# Fitting an antibody Fv to a charged helical surface

How does an antibody grip a surface crowded with carboxylates, with arginines, glutamines, leucines and alanines scattered among them? Charged groups offer salt bridges, but they are already comfortable in water and costly to bury. That is the problem posed by this mostly helical site on a tetratricopeptide repeat protein from Halorhodospira sp. 9622. All structures and binding effects here are inferred by computation, not observed.

Target sequence, possibly a single domain: ADRHPRSAKVAHALGSIAEKRERWPEAAEHLQQALDRGSSSAQVHTQLAQVQRRLENLEAVEQHLAQALAERGDFAPARILQARIRRDAGRVDEAVELLDGVIERDPENVSA

Starting design: VH: QVQLLQSGAELVRPGSSVKISCKASGYTSTRFFMHWVKQRPGQGLEWIGQIYLRTGSTHYNGNFRDKATLTADKSSSTAYMHLSSLTSEDSAVYFCARSELGIPRLEYWGQGTLVTVSA VL: DIQMTQSPASLSVSVGETVTITCRASENIRIYLIWYQQKQGKSPQLLVYATFLLQDGVPSRFSGSGSGTQYSLKINSLQSEDFGSYYCQHSHTYPWTFGAGTKLEIK

Modelled complex:
Amino acid sequence: ADRHPRSAKVAHALGSIAEKRERWPEAAEHLQQALDRGSSSAQVHTQLAQVQRRLENLEAVEQHLAQALAERGDFAPARILQARIRRDAGRVDEAVELLDGVIERDPENVSA
Amino acid sequence: QVQLLQSGAELVRPGSSVKISCKASGYTSTRFFMHWVKQRPGQGLEWIGQIYLRTGSTHYNGNFRDKATLTADKSSSTAYMHLSSLTSEDSAVYFCARSELGIPRLEYWGQGTLVTVSA
Amino acid sequence: DIQMTQSPASLSVSVGETVTITCRASENIRIYLIWYQQKQGKSPQLLVYATFLLQDGVPSRFSGSGSGTQYSLKINSLQSEDFGSYYCQHSHTYPWTFGAGTKLEIK
């Protein structure tokens, strides 16, 4: 297999930097490289979903959120992003229930 | 291990009603939906509706809005479906099934409850 | 309501063959496509959700694919325990709807 752990960590770091600088296409490219090189995790998938949302690639957002939650079903950042998406679509009750679930599992989660 | 246990088979007359139960066990949260699905003999699957156990909030398939009423008792993790004004078209196996809010899918199913409407 | 058109309605195949079942949605369902297997006289069981993800315990010979309105379930190297009925379902919007099913039989 073409797995490169050090290269995956570098790609992830570059993707995170590009994301913070709001260079969305660059961030997506680097985060995808991190996945391709073996850095498949709930965190990387959630970051890519956030970036794809800025790029308005709705199917990619849903795909990466599903992958993140398959990795860790209770991953708070993914659940918070789900809630934000539901709120933006006018599904406020669903957004509240998702966030209440996050807070129930981790009462100290200030982002929720 | 999550298990869904449904109440037993029902033999009823046309025009009457029936209430089917579905008890979830092996679960520590009420943050899930209980769904109900109809299957007539030799036929496919038809979604009836869902109830969120924590709040009692429901959504129904429009074809069943005047037929089915969903309720829940969150203290016992039990969902109920009441079927009214029964006809022969209501003779079927009725399944309960569970999903969670985030990535929706019916991941656990009850064993089914046979309802037979006979004159 | 979103209509799910599933094909074929039935299929007669031998153990060891590769099978593809398709499901077309009348509207874009954004990968919220689910596959179930049902053995005669039993409850349905979840196989694949979110188009691609295998439920825990499902053999890797099962795989899902698709996007938009076109979706498929593939079964590689069919085993005797794979015979039964298969249903697709969307979970994108209410009401949830199922395809009519595909009956997979031994040739």

Numbering is sequential along each chain, not by an antibody scheme. Binder residues are marked VH or VL; unmarked residues belong to the target.

## CDR-L2 and the heavy-chain loops

Q: How does VL Y49I/L53F compare with the starting design?

A: Predicted affinity falls sharply, and the start remains the running best. Framework residue VL Y49 grazes target A70, while VL L53 in CDR-L2 rests against A66 and A70. The mutant cannot be placed reliably, so its contacts cannot show which replacement is responsible.

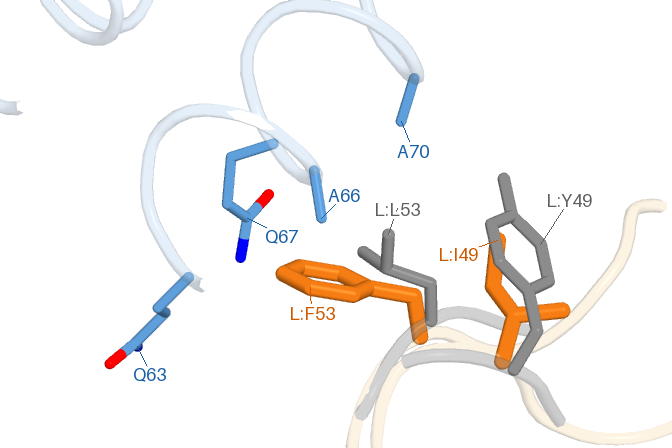
VL Y49I/L53F laid onto the earlier pose near target A66 and A70, with old side chains gray, new ones orange and target residues blue. Throughout, dashed lines are the polar contacts of just the one model drawn; a bond that most other predictions lack is treated as absent in the text.

Q: What does VH L101I do in CDR-H3?

A: Predicted affinity rises, making this the running best. The leucine lay against target E94, E97 and L98; isoleucine keeps L98 and meets R79. Nearby, VH R31, VH Y52 and VH R54 shift polar contacts from E97 to D100, and VH F33 settles against E97. Branching closer to the backbone may reseat the surrounding loops.

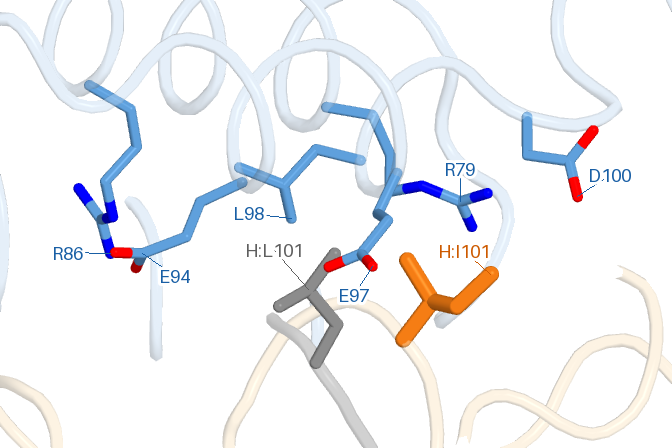
VH L101I among target R79, E94, E97, L98 and D100.

Q: What follows from VH R54F/VL N28P?

A: Predicted binding is greatly reduced, and both replacements are dropped. VH R54 in CDR-H2 forms a salt bridge with target D100, whereas VL N28 in CDR-L1 only brushes E59. Phenylalanine cannot pair with a carboxylate and proline may strain its loop, but without a trustworthy pose these explanations remain guesses.

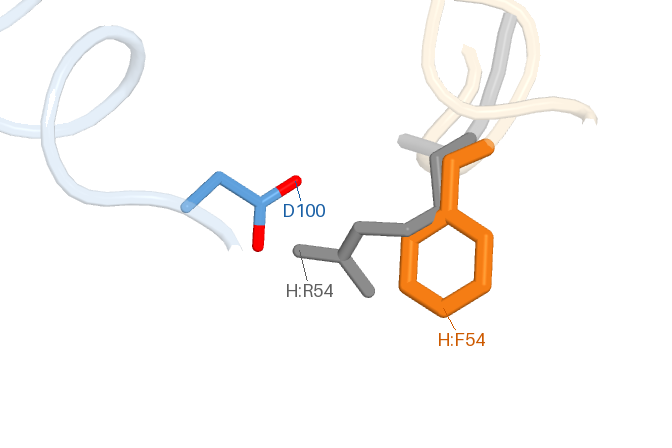
VH R54F laid onto the earlier pose beside target D100.

Q: How does VH R54K/VL A50G fare?

A: It underperforms in silico and is set aside. Lysine keeps the bridge to target D100 and adds one to E97, while glycine loses the slight touch of VL A50 on A66. VH Y52 returns from D100 to E97, and VH F33 leaves E97. Partly undoing the earlier rearrangement may be costly, though the glycine could also contribute.

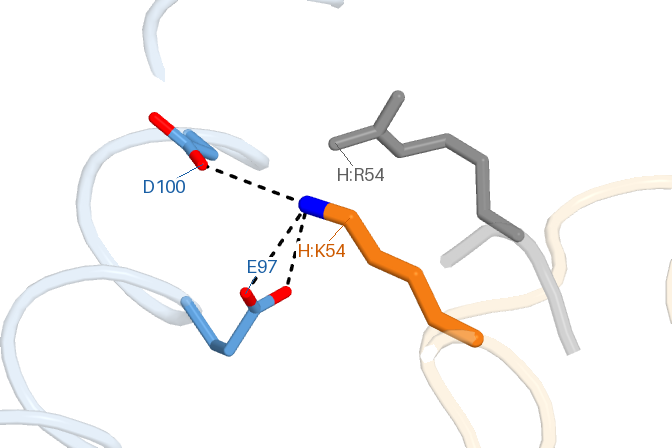
VH R54K with target E97 and D100.

## CDR-H1 and CDR-L1

Q: What is the effect of VH F33H/VL Y32F?

A: Predicted affinity increases, and both replacements join the running best. VH H33 hydrogen-bonds to target E97, which phenylalanine merely leaned on. VL F32 still lies against E62 but lacks the tyrosine's hydrogen bonds to E62 and R86. A polar partner for E97 plausibly helps, although neither replacement is tested alone.

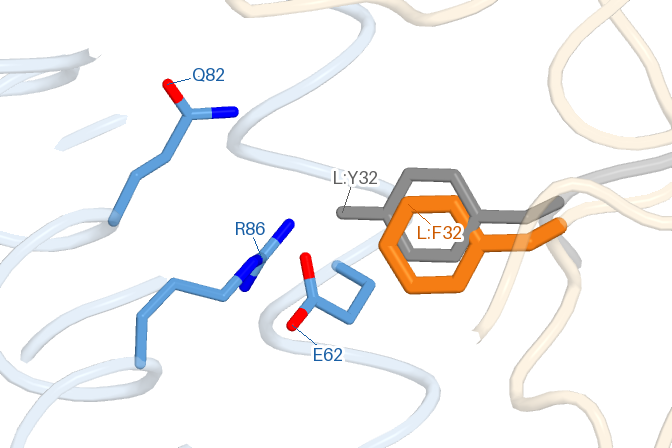
VL Y32F near target E62, Q82 and R86.

## CDR-H3 and the surrounding loops

Q: What happens with two aspartates, VH G102D/VL Y94D?

A: The pair is predicted to be strongly deleterious and is discarded. VH D102 retains glycine's backbone hydrogen bond to target Q82, touches L69 and forms a salt bridge with R79. However, VL D94 in CDR-L3 loses the tyrosine's contact with target E94, and VH H59 loses its hydrogen bond to D93. Repulsion from these target acids, or the cost of burying a charge, may outweigh the new bridge.

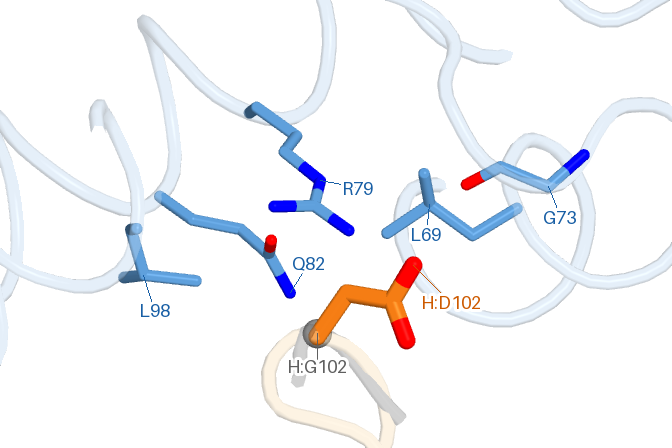
VH G102D among target L69, R79, Q82 and L98.

Q: And with two leucines, VH G102L/I103L?

A: Predicted affinity decreases, so the running best stands. VH L102 keeps the bond to target Q82 and adds contact with L69 and R79; VH L103 keeps L69 but trades A70 for A66. The contacts do not readily explain the loss.

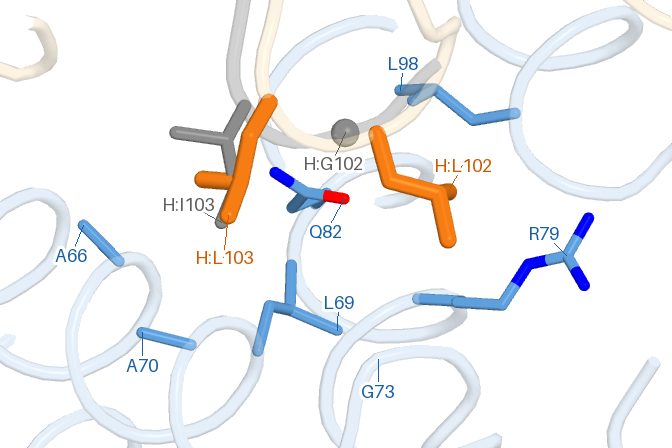
VH G102L/I103L near target A66, L69, A70, R79 and Q82.

Q: Where does VH S57R/VL N28L leave the design?

A: Predicted binding is essentially unchanged, and neither replacement is kept. VH S57 in CDR-H2 skims target E97, whereas arginine lies against D93 without forming a salt bridge. VL L28 loses a marginal contact with E59.

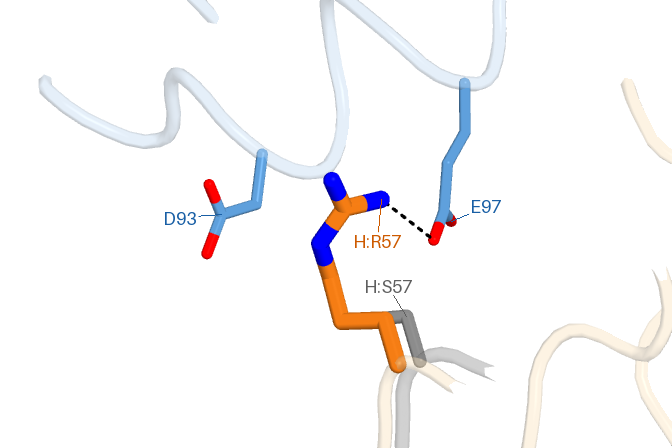
VH S57R beside target D93 and E97.

Q: What does VH G102N do alone?

A: It is predicted to be neutral, and glycine stays. Asparagine preserves the backbone bond to target Q82 and adds hydrogen bonds to R79, Q82 and the backbone of L98, while VH I103 loses A70. The new bonds may only repay the cost of taking an amide out of water.

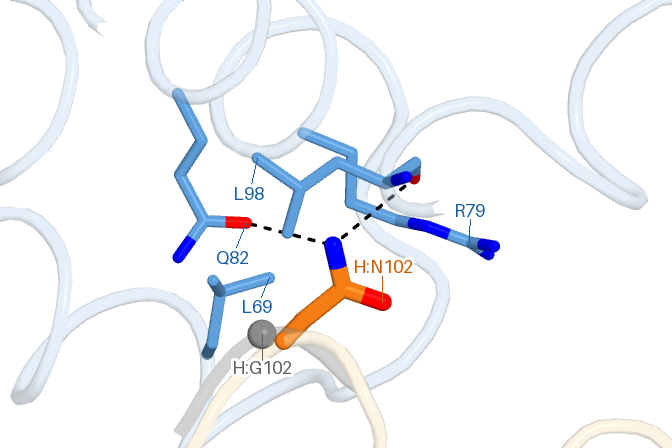
VH G102N among target L69, R79, Q82 and L98.

## The light-chain face and neighbouring CDR-H3

Q: How does VL F32M/Y49R perform?

A: It underperforms badly in silico and is not retained. The replacements remove one ring from target E62 and another from the edge of A70. Flexible chains may cover this helix less well, but the mutant yields no dependable pose to check that idea.

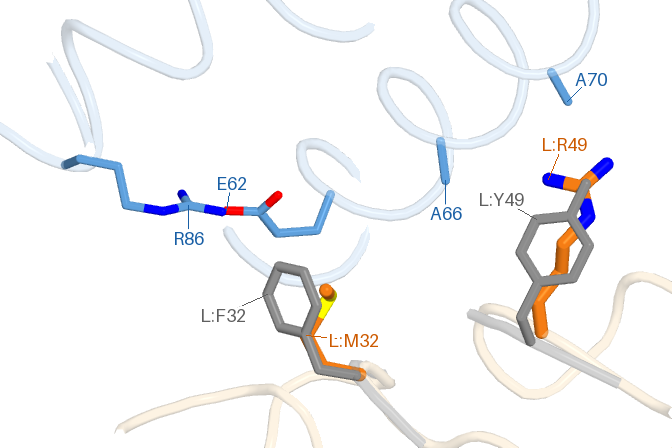
VL F32M/Y49R laid onto the earlier pose near target E62, A66, A70 and R86.

Q: What comes of VL R30L/Y49W?

A: Predicted binding is improved, and this mutant becomes the running best. VL R30 rested on target E59; leucine only grazes L58, E59 and E62. VL W49 covers both A66 and A70, where tyrosine scarcely reached A70. VL L53 also gains Q67, while VH I103 gives up A70. A broad ring over small alanines is an appealing explanation, but the two replacements' effects cannot be separated.

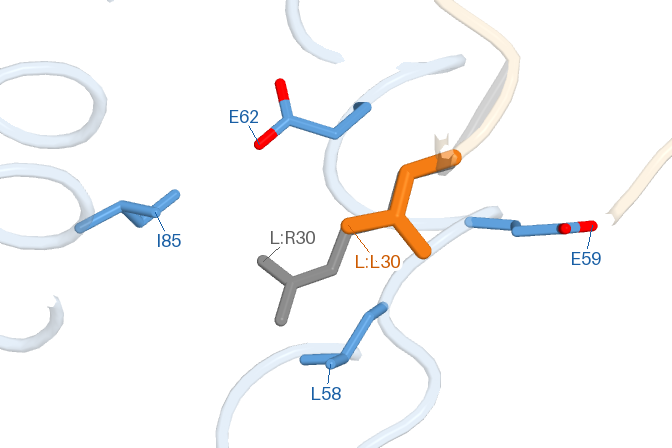
VL R30L near target L58, E59 and E62.

Q: What do two serines, VH G102S/VL A50S, change?

A: Predicted affinity holds about level, and neither is adopted. VH S102 keeps the bond to target Q82 and meets L69 and R79, while VL S50 brushes E62 as well as A66. Any gain may be offset as VH I101 loses its backbone bond to R79 and VL L53 leaves Q67.

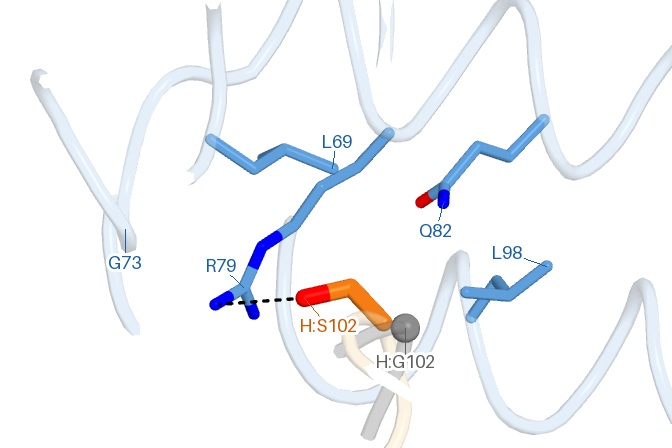
VH G102S among target L69, R79, Q82 and L98.

Q: How does VH I103M compare?

A: Predicted binding is about the same, so isoleucine remains. Both side chains sit against target L69, suggesting that this nonpolar contact tolerates different shapes.

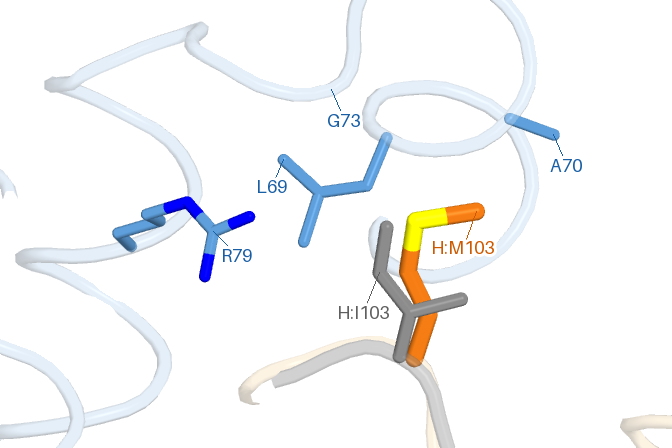
VH I103M near target L69, A70, G73 and R79.

## CDR-H2, CDR-L1 and CDR-L3

Q: What results from VH R54H/VL L30Y?

A: Predicted affinity falls, and the running best is retained. Histidine, shorter and mostly uncharged, loses the salt bridge to target D100 and finds no lasting partner. VL Y30 meets L58 and E59 more fully than leucine does, while VL L53 loses Q67. The missing bridge is a likely cause, though it is not isolated.

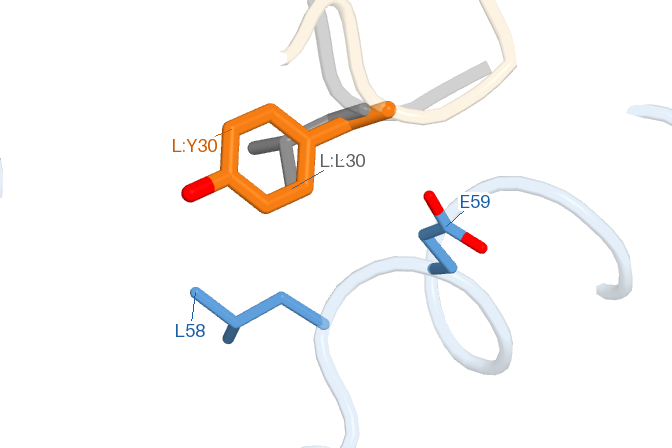
VL L30Y beside target L58 and E59.

Q: What does VL H92Y/T93I do in CDR-L3?

A: The pair is predicted to be neutral and is left out. VL Y92 hydrogen-bonds to target R91 through its backbone, just as histidine does, and VL I93, like threonine, hardly reaches R91. That backbone bond probably depends little on the side chain.

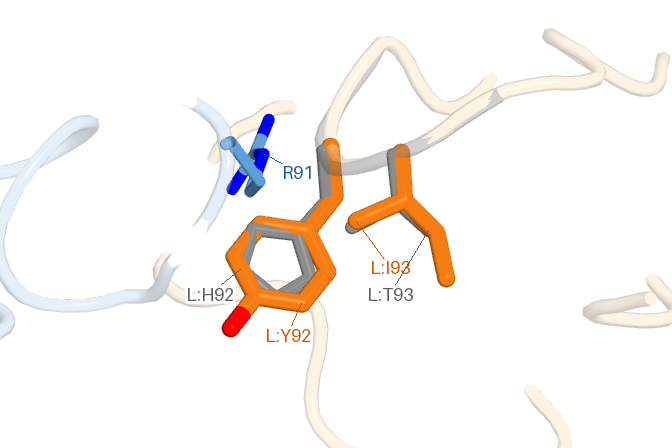
VL H92Y/T93I beside target R91.

Q: How does VH H59N fare in CDR-H2?

A: Predicted affinity scarcely moves, and histidine stays. Asparagine loses the hydrogen bond to target D93 and makes no stable contact instead, so that bond appears to contribute little.

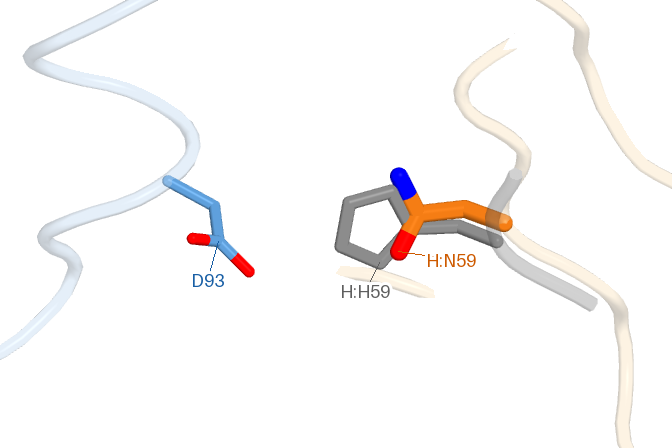
VH H59N beside target D93.

## The whole interface

The overall best carries VH F33H/L101I and VL R30L/Y32F/Y49W. It far outperforms the start in silico, and its interface is modelled with confidence.

Final design: VH: QVQLLQSGAELVRPGSSVKISCKASGYTSTRFHMHWVKQRPGQGLEWIGQIYLRTGSTHYNGNFRDKATLTADKSSSTAYMHLSSLTSEDSAVYFCARSEIGIPRLEYWGQGTLVTVSA VL: DIQMTQSPASLSVSVGETVTITCRASENILIFLIWYQQKQGKSPQLLVWATFLLQDGVPSRFSGSGSGTQYSLKINSLQSEDFGSYYCQHSHTYPWTFGAGTKLEIK

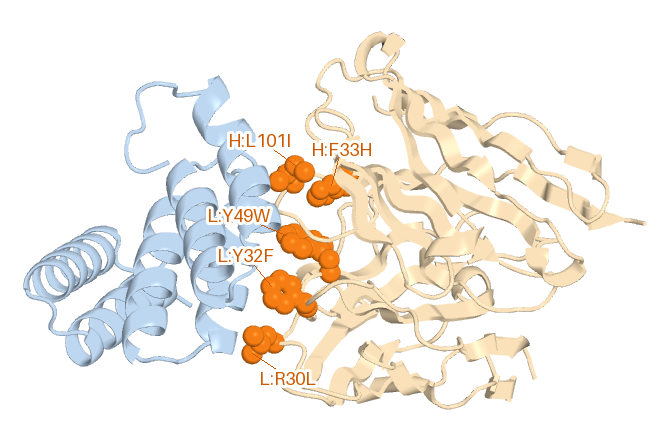
The final complex, with the target pale blue, the binder pale orange and side chains that differ from the start as orange spheres.

At the acidic patch of target E97, D100 and E104, the predictions favor arginines and hydrogen-bonding rings. VH R31 bridges to D100 and E104, VH R54 and VH Y52 engage D100, and VH H33 bonds to E97. Every mutant replacing VH R54 loses predicted affinity, even with lysine, although each carries a second replacement.

In CDR-H3, they favor branched, nonpolar VH I101 against target L98, the only gain traced to a single replacement. Isoleucine or methionine serves at VH 103 against L69. VH 102 bonds to Q82 through its backbone and accepts glycine, serine or asparagine.

On the light chain, the favored combination is nonpolar: VL W49 over target A66 and A70, VL L53 alongside, VL F32 against E62 and VL L30 at the rim. VL Y94 rests on target E94.

The predictions argue against VL Y49I/L53F, VL F32M/Y49R, paired leucines at VH 102 and VH 103, and paired aspartates at VH 102 and VL 94. They also caution against adding polar contacts for their own sake, since extra hydrogen bonds and salt bridges on this charged surface do not reliably raise predicted affinity.